The target is an antibiotic biosynthesis monooxygenase from Devosia sp., possibly just one domain of it: MRFINIWFKCRPGEAEQLLAIFRPMLPWIRARDGVLYFEPSLRDAEPDTVLVSECFASDAAHAAMWATPEFRRVGDALDRLVISRRVDVHHADTVLTDMRGDDPPDAGTGRLPPQTPADPP

The starting binder is a nanobody, numbered sequentially along its chain: QVQLVESGGGLVQPGGSLRLSCVASGFTVSSYSINWFRQAPGKEREFVAGVGSFGGRLYYADSVKGRFTVSRDDAKNTVYLQMNSLKPEDTGVYYCKRYDPALLEDLWGQGTQVTVSS

All structures and binding effects described here are predicted by computation and have not been measured in a laboratory.

What does L103R/D106E do in the binder's CDR3, where neither old residue has known contacts because the starting design cannot be placed reliably on the target?

Prediction: The variant is inferior to the start by the score. It adds a positive charge and lengthens an acid, but its placement is also uncertain, so contacts offer no explanation.

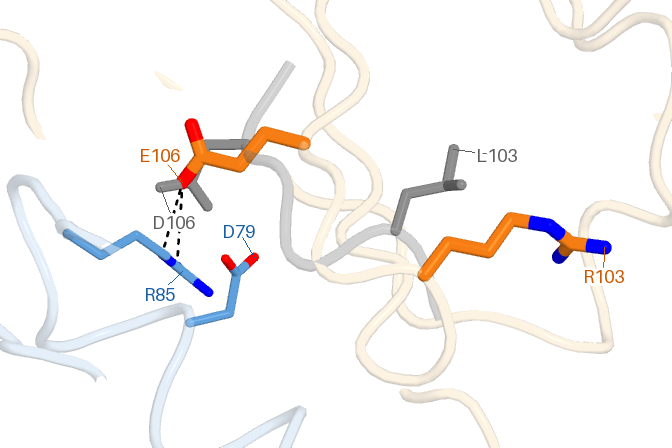
L103R/D106E is shown with target D79 and R85, with old side chains gray, new ones orange and target residues blue, as in every close-up. These views use one predicted model apiece and draw its polar contacts as dashes; the text counts only contacts that most of the models share.

How does Y32R/N35S/Y59F fare, changing two CDR1 residues and one in CDR2, none with an established partner?

Prediction: By the score it is inferior, and the start remains the running best. The binder still has no dependable position, so the three effects cannot be separated.

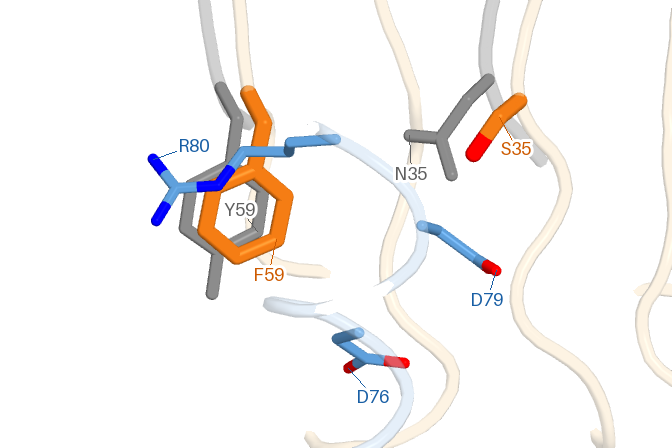
N35S and Y59F appear with target D76, D79 and R80.

What comes of Y99L/P101Y, which replaces a CDR3 tyrosine and proline whose contacts are likewise unknown?

Prediction: This variant is also inferior by the score. Moving the aromatic ring along the loop and removing the rigid proline yields no trustworthy complex to interpret.

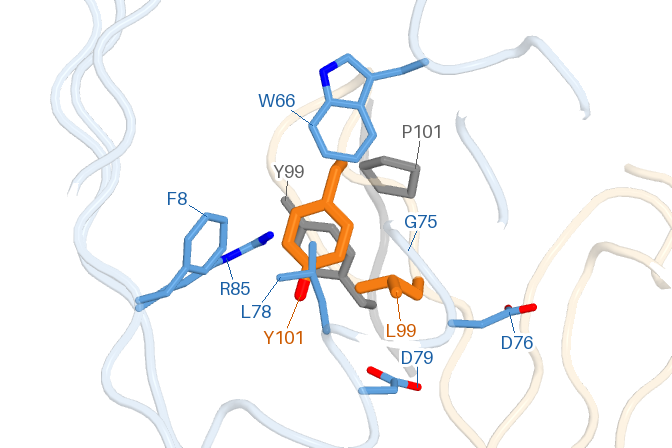
Y99L/P101Y is drawn with target residues including W66, D79 and R85.

And F54Y/Y59F/Y99G/P101N, which alters two CDR2 aromatics and the same CDR3 pair, all without defined contacts?

Prediction: It is superior by the score and becomes the running best, now with a credible placement. Binder Y54 rests on target P69 and binder F59 on target R80. Binder G99 grazes target D79, while binder N101 brushes target W66 and R72. A smaller, more flexible CDR3 may settle more easily, though no mutation is tested alone.

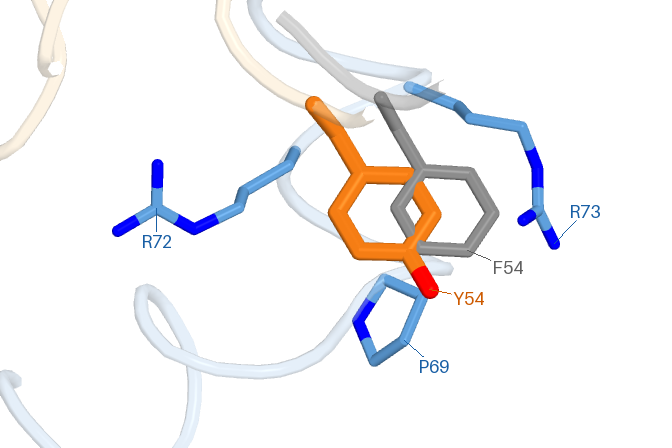
F54Y is shown beside target P69, R72 and R73.

What is the effect of S33R/S53D, given that binder S33 in CDR1 hydrogen-bonds to target D79, and binder S53 in CDR2 to target D76 through both backbone and side chain?

Prediction: The result is far inferior by the score, and the placement becomes unreliable. Small hydroxyls seem well suited to these helix acids. Arginine may be too bulky despite its complementary charge, and aspartate would probably repel target D76.

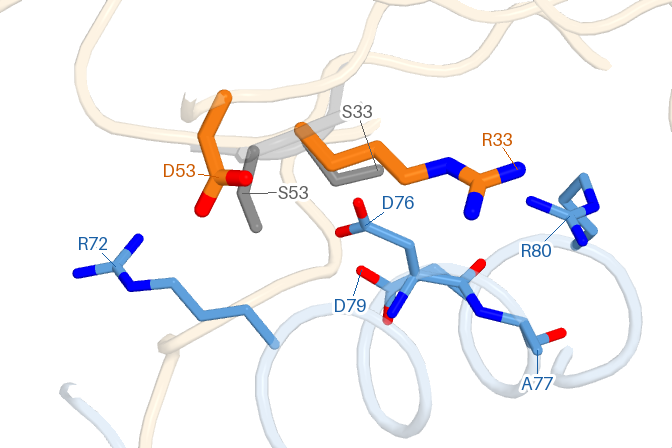
S33R/S53D, laid onto the earlier pose, appears with target residues including D76 and D79.

How does D100E/A102L/L103N/D106V compare in CDR3, where binder D100 and D106 form salt bridges with target R85, binder A102 skims target H62 and W66, and binder L103 lies against target I4, I6 and H62?

Prediction: By the score this variant is inferior, and its position is uncertain. Removing the charge at binder 106 and making a hydrophobic contact polar at 103 are both possible causes.

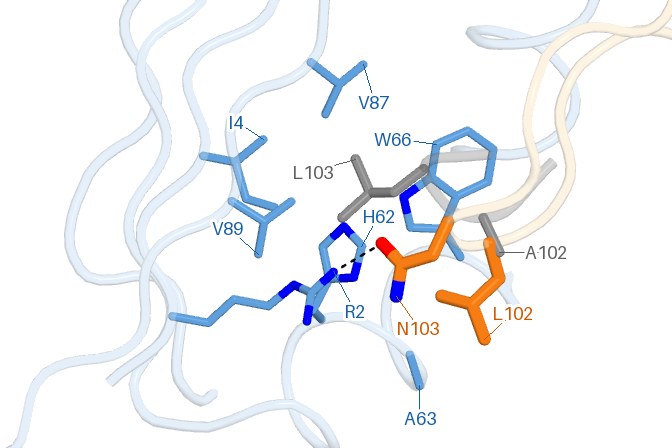
A102L and L103N are shown with target residues including I4, H62 and W66.

What follows from K97Q/E105Y in CDR3, where binder K97 hydrogen-bonds to the backbone of target D79 and V82, close to target R85, and binder E105 only brushes that arginine?

Prediction: The variant is far inferior by the score and cannot be placed with confidence. Lysine's charged tip suits backbone carbonyls near the end of a helix, and neutral glutamine may be a poor substitute. The new tyrosine could also contribute.

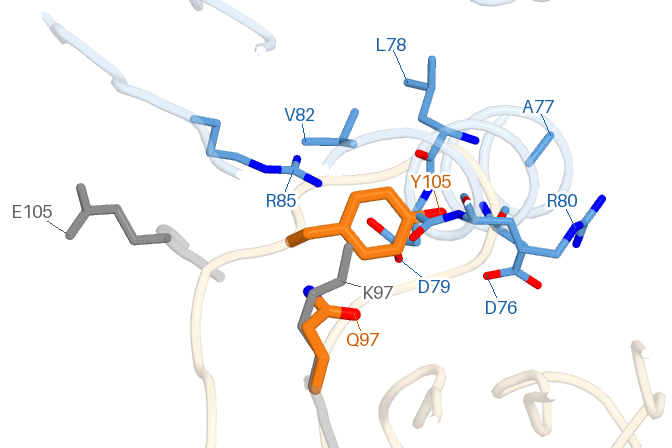
K97Q/E105Y, laid onto the earlier pose, is drawn with target residues including D79, V82 and R85.

What about D100Y/L103G, replacing the binder aspartate paired with target R85 and the leucine that meets target I4, I6 and H62?

Prediction: This one is far superior by the score and becomes the running best. Binder Y100 nestles among target F8, W66, L78, D79, V82 and R85, while binder G103 only grazes target R85. Hydrogen bonds also rearrange: binder S33 switches to target D76, binder N35 takes up target D79, and binder K97 loses its backbone bonds. Filling a largely hydrophobic pocket probably outweighs the lost salt bridge, although the glycine may help too.

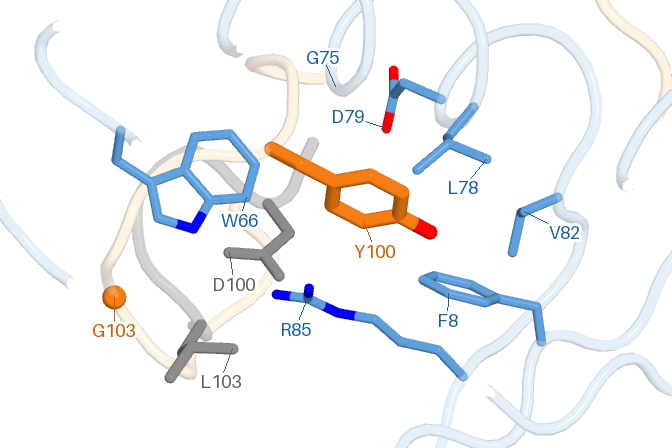
D100Y/L103G is shown with target residues including F8, W66, L78 and R85.

How does A102V/G103E turn out, with binder A102 resting on target W66 and binder G103 at the edge of target R85?

Prediction: It is far inferior by the score. Binder V102 reaches target H62 as well as W66, but binder E103 finds no lasting partner. The hydrogen bonds from binder S33 and N35 to the target acids disappear, while binder K97 and Y100 gain others. These mixed changes do not clearly explain so large a drop.

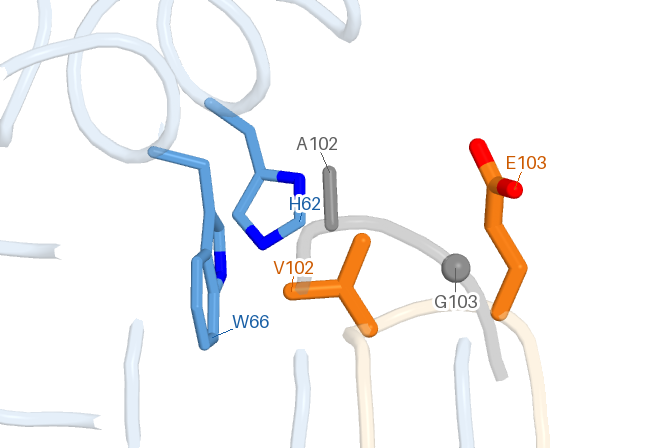
A102V/G103E appears beside target H62 and W66.

What happens with G52S/G103E/L104G, where binder G52 in CDR2 skims target D76, binder G103 skims target R85, and binder L104 lies on target V87 and V89?

Prediction: By the score the variant is superior, so all three mutations carry forward. Binder S52 sits against target D76, binder S33 bonds to target D79 again, and the backbone of binder Y54 bonds to target D76. Neither binder E103 nor G104 keeps a consistent contact. A better fit along the acidic helix may be responsible, and E103 is evidently tolerable in this setting.

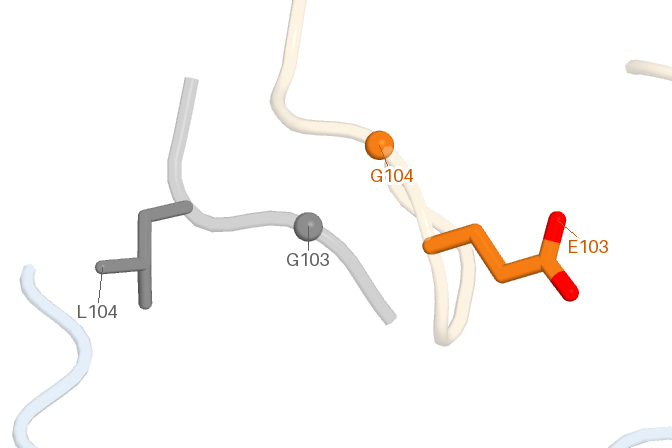
G103E and L104G are shown with the old binder laid onto the new pose and no target residue near enough to draw.

Where does G55E/A102V lead, when binder G55 in CDR2 has no regular partner and binder A102 leans on target W66?

Prediction: The pair is superior by the score and gives a new running best. Binder E55 forms a salt bridge with target R73, binder V102 keeps the contact with target W66, and binder Y54 shifts onto target R72. The added charge pair is a plausible reason. Both mutations of the earlier A102V/G103E variant are now present, which shows how much their effect depends on the rest of the binder.

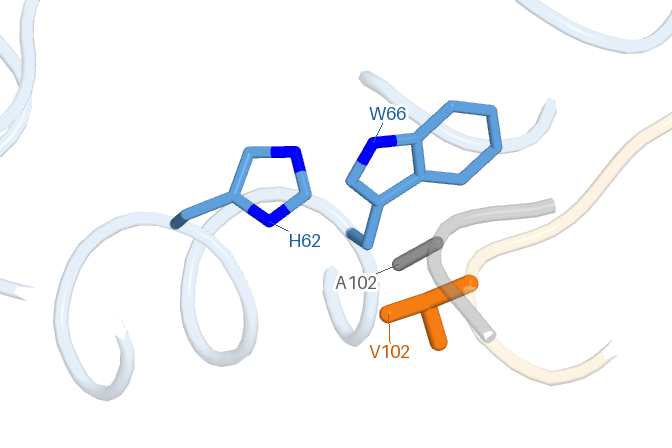
A102V is drawn with target H62 and W66.

What does Y54D/N101Y/V102W/D106E do, given that binder Y54 lies on target R72, binder N101 and V102 touch target W66, and binder D106 pairs with target R85?

Prediction: The binder shifts position and is far inferior by the score. Its D54 gains a salt bridge with target R73 but sits near the like charge of target D76. Binder W102 still meets target W66, binder Y101 has no stable contact, and binder E106 loses the bridge to target R85. Added bulk in CDR3 may displace the loop, though the altered charge pairs could matter as much.

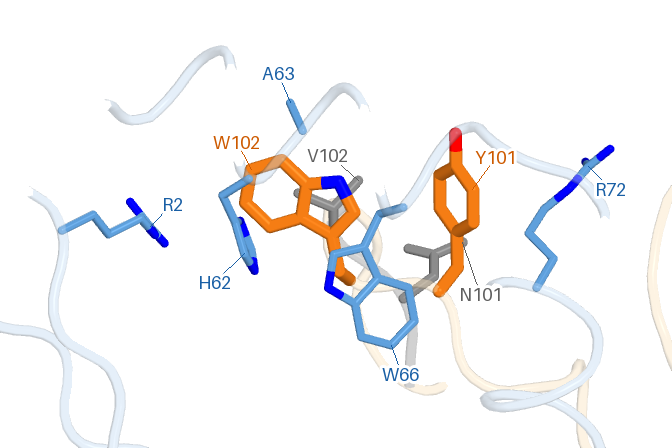
N101Y and V102W appear with target residues including H62, W66 and R72.

How does S33D/R57P fare, with binder S33 touching target D76 and bonding to D79, and binder R57 in CDR2 close to the similarly charged target R73?

Prediction: Far inferior by the score, this variant has no dependable placement. Any relief from removing the arginine is probably outweighed by putting an acid beside two target acids, or by proline distorting CDR2.

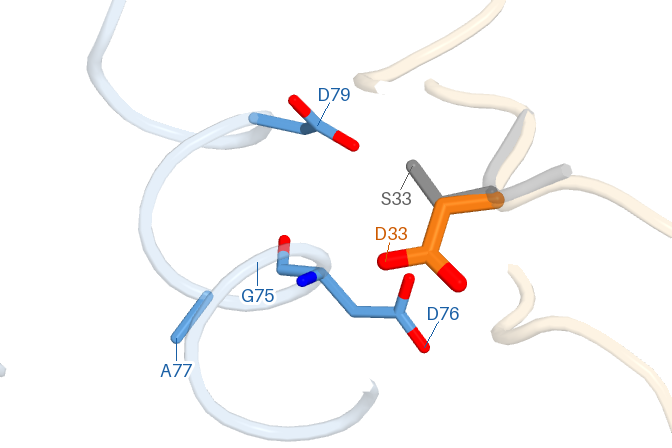
S33D, laid onto the earlier pose, is shown with target residues including D76 and D79.

What comes of Y54F/G99Y/Y100D/V102G, where binder Y54 meets target R72, binder G99 grazes target D79, binder Y100 contacts target W66, D79 and R85, and binder V102 rests on target W66?

Prediction: By the score it is far inferior, and the model of the complex is unreliable. The likely cost is in CDR3, which loses two side chains that covered target W66 and gains a ring where there may be little room.

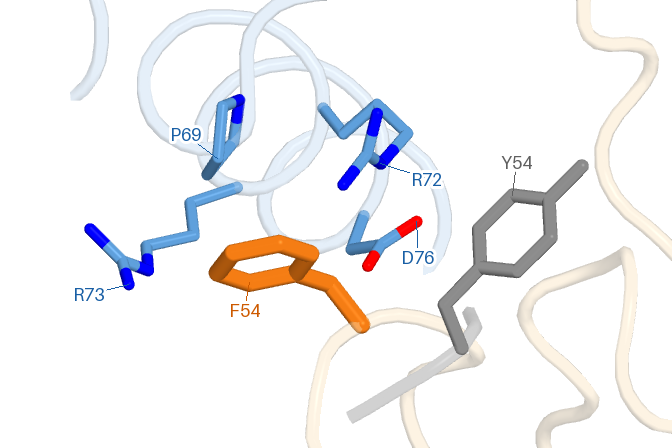
Y54F, laid onto the earlier pose, appears with target P69, R72, R73 and D76.

And S52N/D106N, where binder S52 sits against target D76 and binder D106 bridges to target R85 while lying near target D79?

Prediction: The variant is far inferior by the score. Binder N52 stays on target D76 and adds a hydrogen bond to target R80, but binder N106 loses steady contact. Asparagine has nearly aspartate's shape without its charge, so the missing salt bridge is the likelier cause.

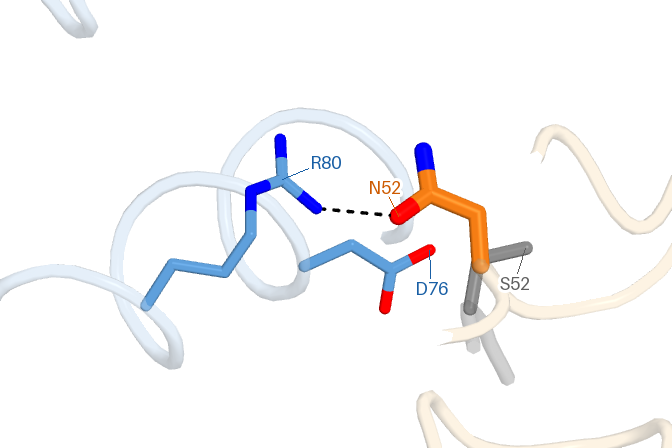
S52N is drawn beside target D76 and R80.

What is the effect of Y54F/Y100M, with binder Y54 against target R72, and binder Y100 against target W66 and R85 while its backbone bonds to target D79?

Prediction: This variant is superior by the score and takes over as the running best. Binder F54 stays on target R72, so the hydroxyl appears dispensable. Binder M100 retains the backbone bond and the contact with target R85. Elsewhere, binder E103 gains a salt bridge with target R2, and the backbone of binder S31 bonds to target R72. Flexible methionine may let the loop settle differently, but neither mutation can be credited alone.

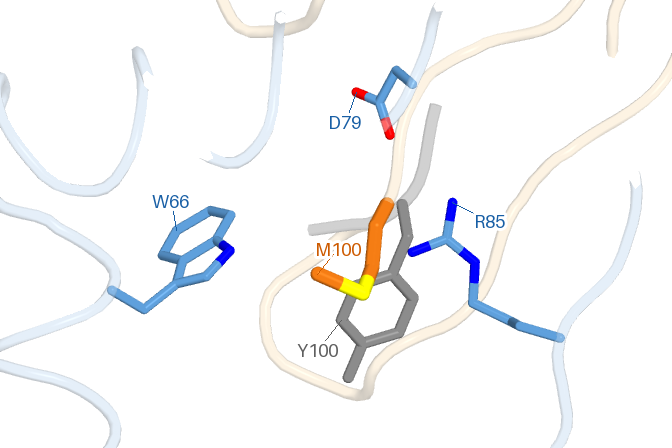
Y100M is shown with target W66, D79 and R85.

How does F54Y/K97R/G99Y/G104H compare, when binder F54 lies on target R72, binder K97 again bonds to the backbone of target D79 and V82, binder G99 skims target D79, and binder G104 skims target R85 and V87?

Prediction: It is far inferior by the score, with no reliable placement. Tyrosine was tolerated at binder 54 before, so crowding from three larger CDR3 side chains seems more likely to blame.

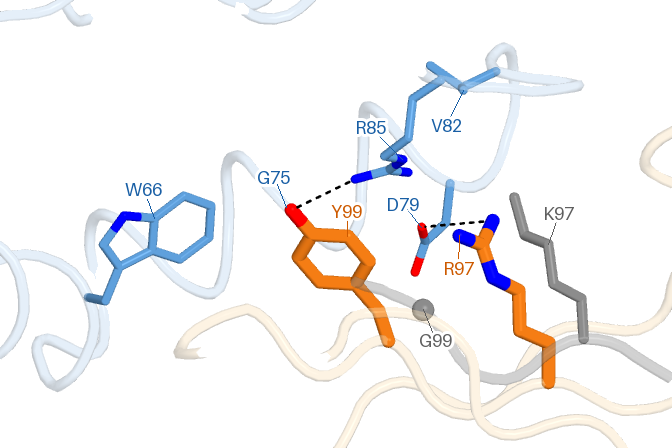
K97R and G99Y appear with target residues including D79, V82 and R85.

What follows from S31A/V102I/G104L, given that binder S31 in CDR1 bonds through its backbone to target R72, binder V102 touches target A63 and W66, and binder G104 brushes target R85 and V87?

Prediction: By the score the result is far inferior, despite several added contacts. Binder A31 keeps its bond, binder I102 also reaches target H62, and the backbone of binder L104 bonds to target R85. Binder K97 trades its bond to the backbone of target D79 for a salt bridge with that residue. The contacts do not readily account for the decline.

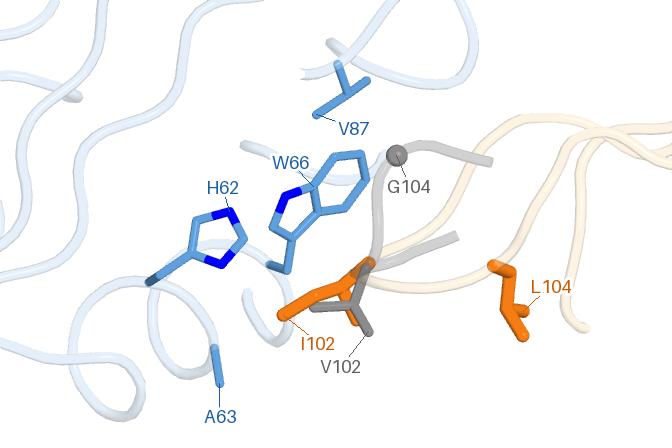
V102I and G104L are drawn with target H62, A63, W66 and V87.

What about S31R/G99S, where the backbone of binder S31 bonds to target R72 and binder G99 lightly meets target D79?

Prediction: The variant is far inferior by the score, and its position is uncertain. The new arginine could repel target R72, and even serine may be too large or too restrictive at binder 99.

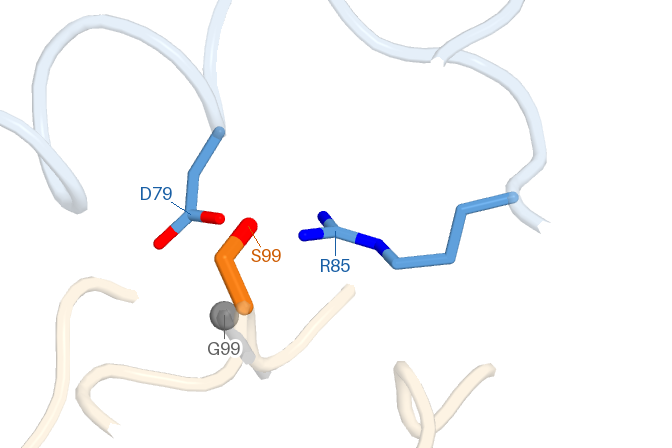
G99S, laid onto the earlier pose, is shown with target D79 and R85.

The best design overall is the Y54F/Y100M variant, which is far superior to the start by the score and has a confidently predicted interface: QVQLVESGGGLVQPGGSLRLSCVASGFTVSSYSINWFRQAPGKEREFVAGVSSFEGRLFYADSVKGRFTVSRDDAKNTVYLQMNSLKPEDTGVYYCKRGMNVEGEDLWGQGTQVTVSS

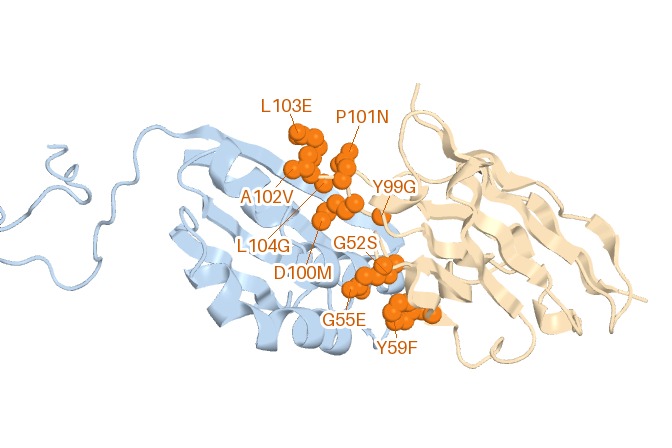
The whole final complex shows the target in pale blue and the binder in pale orange, with side chains that differ from the start as orange spheres.

What does this target want from a binder?

The predictions favor small hydrogen-bonding residues facing its acidic helix, with binder S33 at target D79 and binder S53 at target D76. They also favor binder K97 against the backbone of target D79 and V82. The surrounding target arginines suit acids and aromatic rings. Binder D106, E55, E103 and framework E46 pair with target R85, R73, R2 and R11, respectively. Binder F54 lies on target R72, and binder F37, F47 and F59 gather around target R80.

In CDR3, the predictions favor methionine or tyrosine over an acid at binder 100, a modest hydrophobic residue such as valine at 102 against target W66, and glycine at 99 and probably 104. They disfavor charged replacements for binder S33 and S53, substitutions at K97 or D106, and added bulk at 99. Because mutations always came in groups, these preferences are inferences, and extra contacts alone do not ensure better predicted binding.